# Side-chain substitutions in a minibinder for YgiN

The target is the quinol monooxygenase YgiN from Bacteroidota, possibly a single domain of it.

Target sequence: MQSTNNISLTAEIKILPGFEKEVLASAEMVWIATRKEIGCEAFLFNMKKEEPHVIVFFEVFKSQADFDAHVGFDHTVTFINFLKGKVVGDGPSLTFLNQYKD

Starting binder sequence: SPEILEKFLEIIEEEYEEAKEKGDEPAIEAFEAVIELFDEMKEEGHSDFNIFLTVFEFMDEQVEEGEEKGEPEVVEHMDEALDDIMEFLEQQ

All structures and binding outcomes here are computed predictions, not measurements.

## Design 1

Binder helix 4 takes asparagine in place of Asp79, which salt-bridges to target Lys21, and histidine in place of Glu90, which grazes target Glu28. It would seem that this pair leaves predicted affinity much higher, making this the working design. Asn79 only brushes Lys21 here, while His90 hydrogen-bonds to Glu28. Exchanging an acid for a hydrogen-bond donor beside Glu28 may help, though neither substitution is tested alone.

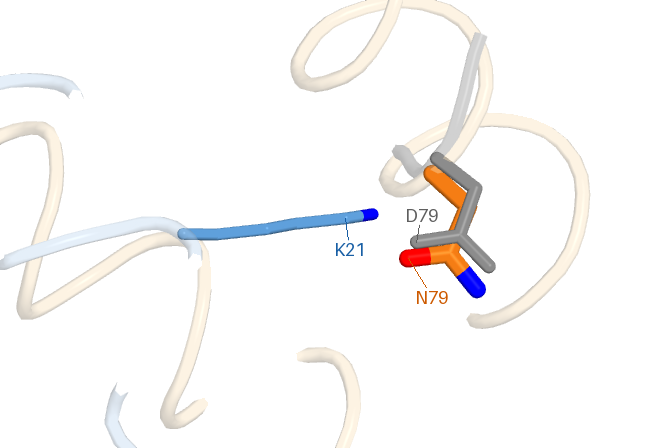
Asparagine in place of Asp79 beside Lys21, with the old side chain gray, the new one orange and the target blue. Dashes in these pictures mark polar contacts in a single prediction; the description keeps to bonds found in a majority of the models.

## Design 2

The binder takes leucine in place of Ile4, glutamate in place of Phe56 and tyrosine in place of Gln92. Ile4, in helix 1, rests on target Met29 and Ile32; Phe56, in helix 3, covers Lys21, Glu22 and Ala25; terminal Gln92 meets Ile32. When these are introduced, the modelled complex is much weaker. No reliable pose emerges. Replacing a packing ring with an acid near Glu22 is a plausible cause.

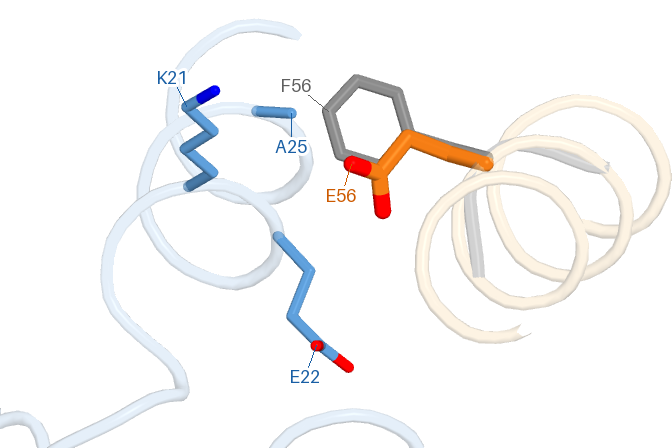
Glutamate in place of Phe56, overlaid on the earlier pose with target Lys21, Glu22 and Ala25.

## Design 3

Next come isoleucine in place of Glu57, tyrosine in place of Met86 and arginine in place of His90. Glu57, in helix 3, salt-bridges to target Lys86 near the like-charged Glu22; Met86, in helix 4, contacts Leu24 and Ala25; His90 bonds to Glu28. The trio probably impairs binding severely, by prediction. Its placement is uncertain, perhaps through lost polar contacts or crowding by tyrosine.

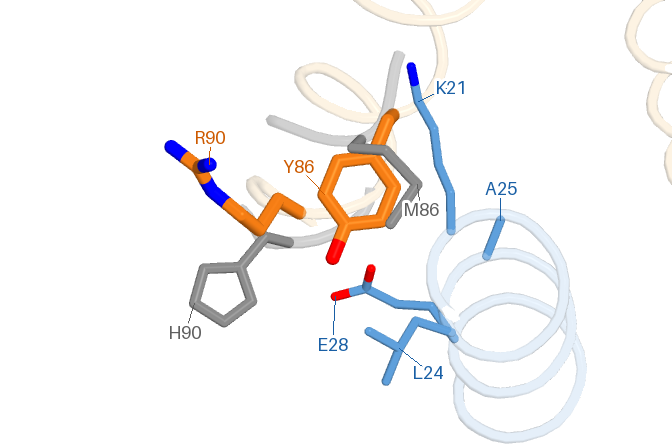
Tyrosine in place of Met86 and arginine in place of His90, with target Lys21, Leu24, Ala25 and Glu28.

## Design 4

The binder takes aspartate in place of Glu36, a helix 2 residue without steady target contact, and leucine in place of Met86, which lies against target Leu24 and Ala25. This variant is a stronger predicted binder and becomes the working design. Leu86 keeps both contacts and adds Lys21, while Asp36 makes no lasting contact. Branched leucine may fit this patch more snugly, although its effect is not isolated.

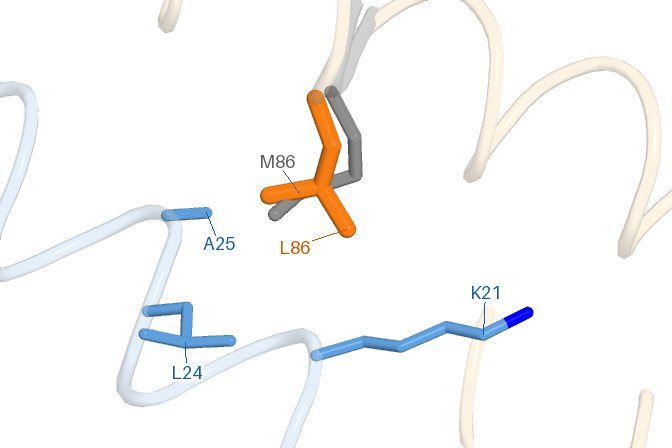
Leucine in place of Met86, with target Lys21, Leu24 and Ala25.

## Design 5

Here we put glutamine in place of Glu57, alanine in place of Leu86 and lysine in place of Leu89. Glu57 now touches target Phe82 as well as Lys86; in helix 4, Leu86 covers Lys21, Leu24 and Ala25, and Leu89 covers Ala25, Glu28 and Met29. It would seem that these leave predicted affinity far lower. No dependable pose is found, plausibly because two hydrophobic contacts and a salt bridge are disrupted together.

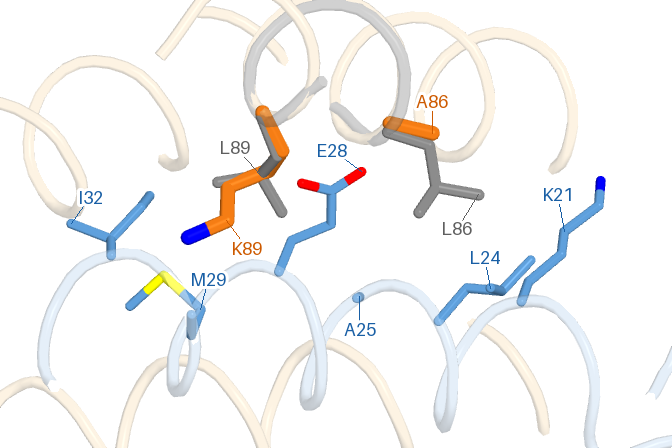
Lysine in place of Leu89 and alanine in place of Leu86, overlaid on the earlier pose with target Leu24, Ala25, Glu28 and Met29.

## Design 6

Helix 3 takes lysine in place of Phe52, which contacts target Ala25 and Met29, and serine in place of Asp60, which sits near the like-charged Glu22. With both introduced, the modelled complex is about as tight as before, and the working design stays. Lys52 keeps only Met29, and Ser60 grazes Glu22. Binder Phe8 replaces Ile4 against Met29, while binder Ser47 and Phe49 gain target Asp74 and Val30, respectively. These gains and reduced repulsion may offset the lost packing.

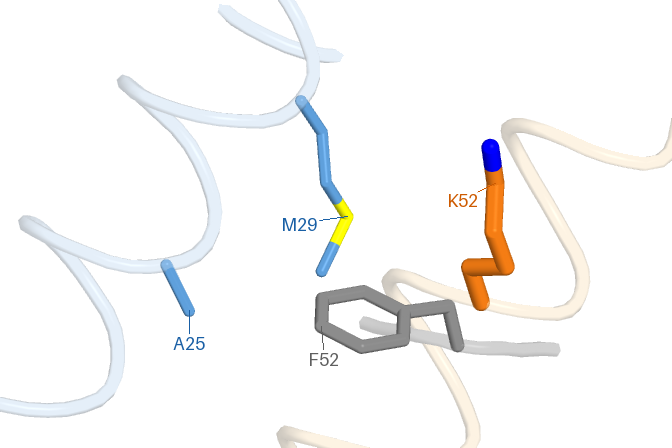
Lysine in place of Phe52, with target Ala25 and Met29.

## Design 7

The substitutions are leucine in place of Phe49, tryptophan in place of Glu57 and tyrosine in place of Asn79. Phe49, in helix 3, nestles against target Met29, His75 and Thr78; Glu57 pairs with Lys86; Asn79 hydrogen-bonds to Lys21 in the working design. Together they probably cause a large drop in predicted binding. The pose is unresolved; reduced packing at position 49 or either bulky newcomer could be responsible.

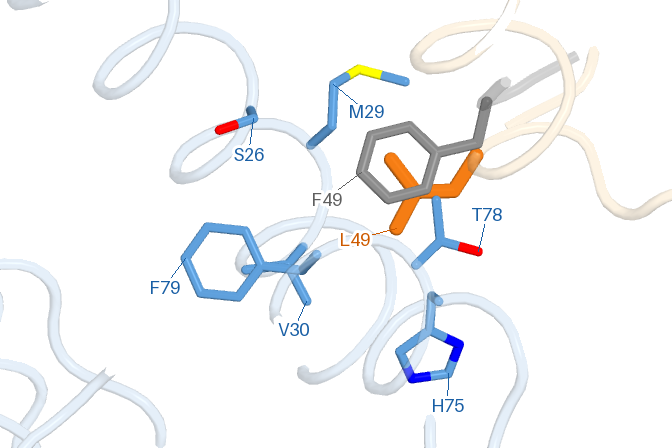
Leucine in place of Phe49, with target Met29, His75 and Thr78.

## Design 8

The binder takes serine in place of Pro2, in helix 1 with no steady target contact, and tyrosine in place of Phe56, which covers target Lys21, Glu22 and Ala25. This variant is predicted to bind far more weakly than the working design. It has no convincing pose. Tyrosine's hydroxyl may be hard to accommodate, though an indirect effect of serine remains possible.

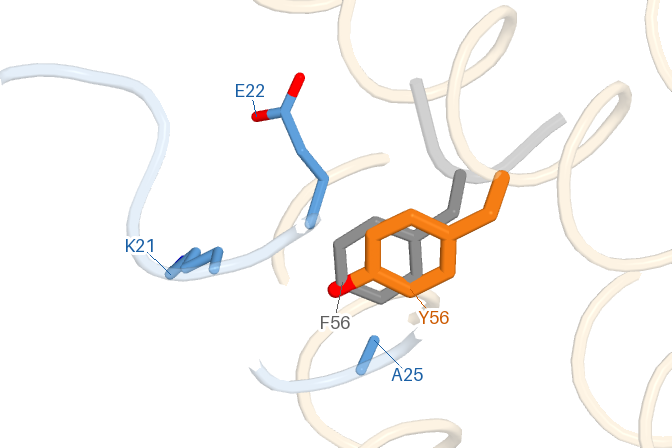
Tyrosine in place of Phe56, with target Lys21, Glu22 and Ala25.

## Design 9

We put threonine in place of Phe49, glutamate in place of Asp60 and glutamate in place of Asp83. Phe49 contacts target Met29, His75 and Thr78; Asp60 neighbors Glu22; Asp83, in helix 4, salt-bridges to Lys21. It would seem that these leave computed affinity much lower. The binder cannot be placed reliably. Threonine is probably too small to replace the ring, and the longer acids may also fit poorly.

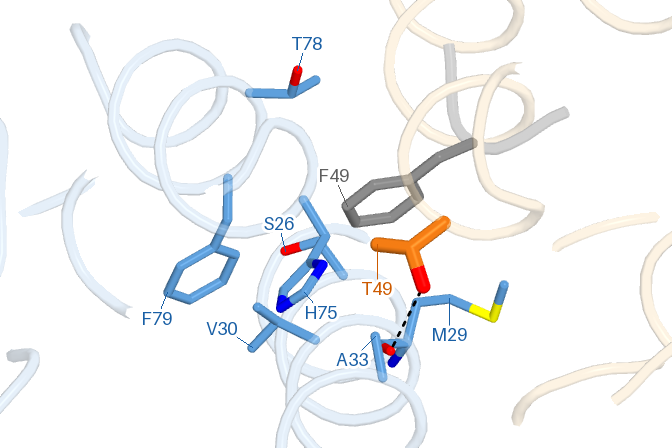
Threonine in place of Phe49, with target Met29, Val30, His75 and Thr78.

## Design 10

The binder takes tryptophan in place of Asp60, beside target Glu22, and glutamine in place of Leu82, a helix 4 residue grazing target Lys21. When these are introduced, the predicted complex is far weaker. No trustworthy pose results. Tryptophan may be too bulky, or polar glutamine may disturb the binder's own packing.

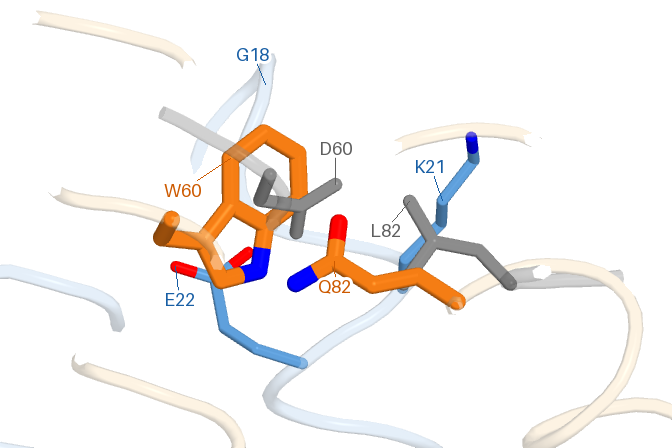
Tryptophan in place of Asp60 and glutamine in place of Leu82, with target Gly18, Lys21 and Glu22.

## Design 11

Now we put asparagine in place of Asp39, asparagine in place of Asp60 and methionine in place of Leu82. Asp39, in helix 2, has no steady target contact; Asp60 faces the charge of target Glu22; Leu82 skims Lys21. The set probably improves binding, by prediction, and becomes the working design. Asn60 hydrogen-bonds to Glu22 and the backbone of target Gly18, Met82 settles against Lys21, and Asn39 makes no lasting contact. Turning repulsion into hydrogen bonding likely helps, as may methionine's reach.

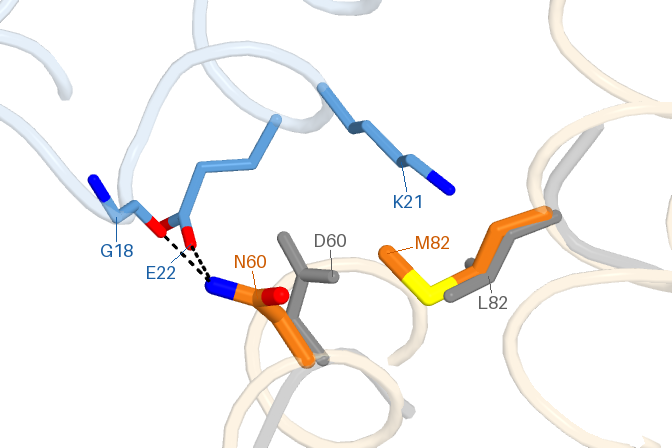
Asparagine in place of Asp60 and methionine in place of Leu82, with target Gly18, Lys21 and Glu22.

## Design 12

The binder takes lysine in place of Leu53, which contacts target Ser26 and Phe82 from helix 3, and tryptophan in place of Asp83, the salt-bridge partner of target Lys21. This variant is expected to bind much more weakly than the working design. Its pose is uncertain. Putting charge on a nonpolar contact and removing the salt bridge could each be costly.

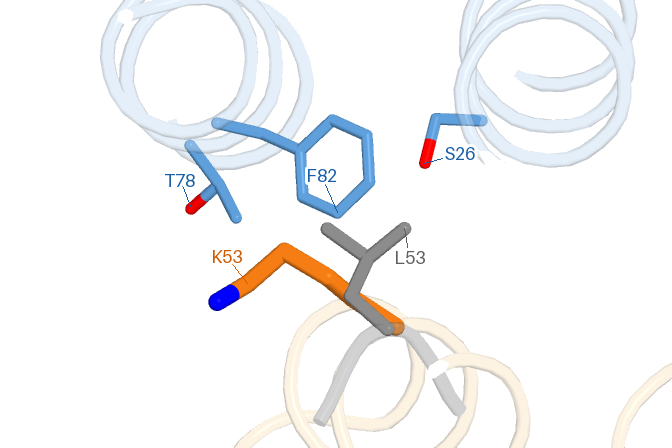
Lysine in place of Leu53, with target Ser26, Thr78 and Phe82.

## Design 13

Here we put aspartate in place of Leu53, phenylalanine in place of Glu57 and tyrosine in place of His90. Leu53 touches target Ser26 and Phe82, Glu57 pairs with Lys86, and His90 bonds to Glu28. It would seem that these leave predicted affinity lower. Asp53 hydrogen-bonds to Ser26 and still meets Phe82; Phe57 lies against Glu22, Phe82 and Lys86; Tyr90 only grazes Glu28. The new contacts apparently fail to repay the lost salt bridge and Glu28 bond.

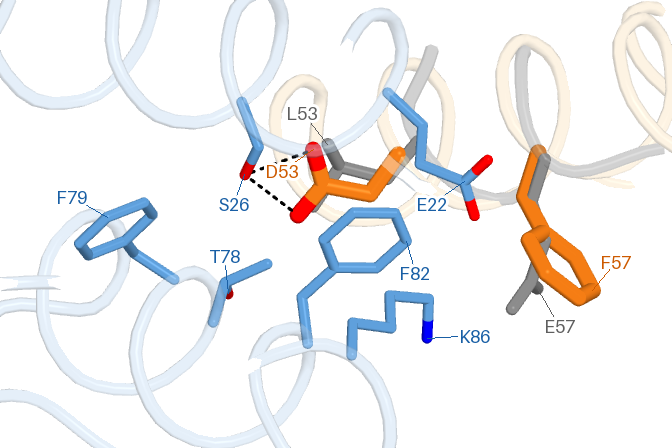
Phenylalanine in place of Glu57 and aspartate in place of Leu53, with target Glu22, Ser26, Phe82 and Lys86.

## Design 14

The binder takes lysine in place of Ile4, which rests on target Met29 and Ile32, and arginine in place of Glu57, which pairs with target Lys86. With both introduced, the modelled complex is much weaker. No credible pose appears. Arginine might suit nearby Glu22 but could repel Lys86, and lysine is a poor match for the nonpolar patch.

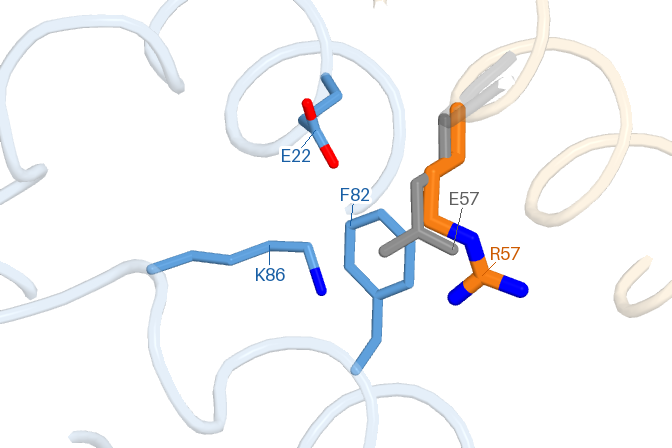
Arginine in place of Glu57, with target Glu22, Phe82 and Lys86.

## Design 15

We put tyrosine in place of Leu53, which contacts target Ser26 and Phe82, and arginine in place of Gln92, which meets target Ile32. The pair probably impairs binding greatly, according to the prediction. Yet Tyr53 hydrogen-bonds to the Ser26 backbone and touches target Met29, Thr78, Phe79 and Phe82, while Arg92 retains Ile32. These contacts do not explain the loss.

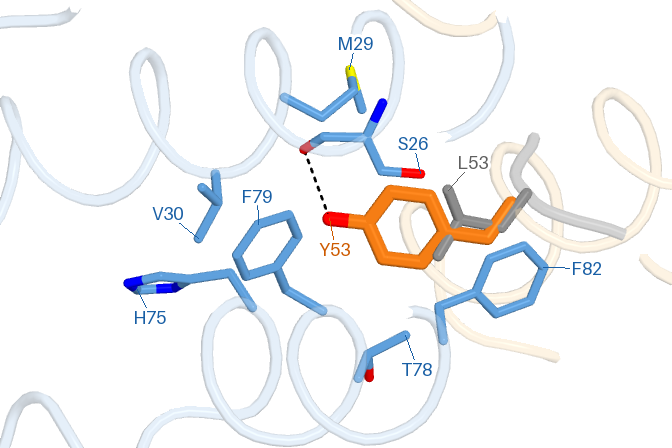
Tyrosine in place of Leu53, with target Ser26, Met29, Thr78, Phe79 and Phe82.

## Design 16

Helix 3 takes isoleucine in place of Phe49, which contacts target Met29, His75 and Thr78, and tyrosine in place of Phe56, which covers target Lys21, Glu22 and Ala25. This variant is a far weaker predicted binder than the working design. Ile49 trades Thr78 for Val30. Tyr56 and binder Met82 both lose Lys21, and binder Asn60 loses its bond to Gly18, suggesting that this end of the interface loosens.

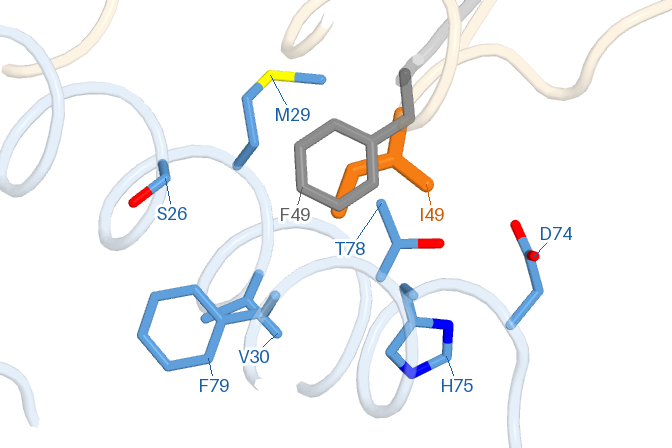
Isoleucine in place of Phe49, with target Met29, Val30, His75 and Thr78.

## What the predictions favor

Design 11 is the best overall, with a confidently modelled interface and much stronger predicted binding than the start. It carries Asp36, Asn39, Asn60, Asn79, Met82, Leu86 and His90.

Final binder sequence: SPEILEKFLEIIEEEYEEAKEKGDEPAIEAFEAVIDLFNEMKEEGHSDFNIFLTVFEFMNEQVEEGEEKGEPEVVEHMNEAMDDILEFLHQQ

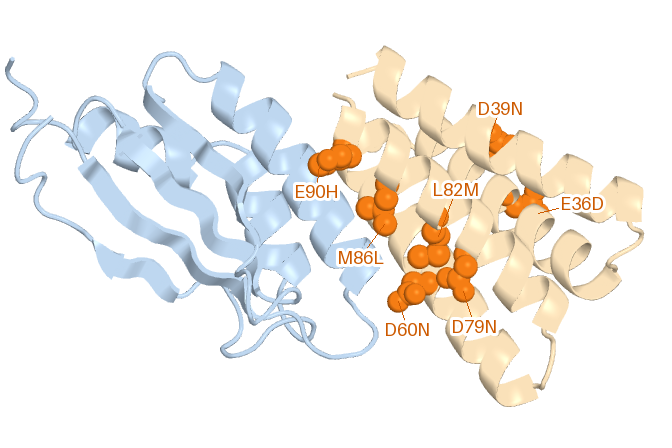
The final complex, with the target pale blue, the binder pale orange and side chains that differ from the start as orange spheres.

The predictions favor nonpolar packing along the target helix that carries Ala25 and Met29. Binder Phe49, Leu53 and Phe56 supply it from helix 3, Met82, Leu86 and Leu89 from helix 4, and Ile4 from helix 1. Phe52 also contributes but appears more replaceable.

Around this core, they favor matched polar groups: binder Glu57 for target Lys86, Asp83 and Asn79 for Lys21, Asn60 for Glu22 and Gly18, and His90 for Glu28.

Because substitutions come in groups, individual verdicts remain inferences. The pattern argues against acids at binder positions 60 and 90, large rings at 57, 60, 79, 83 or 86, and charges at 4, 53, 56 or 89. It also argues against shrinking Phe49 or adding a hydroxyl to Phe56.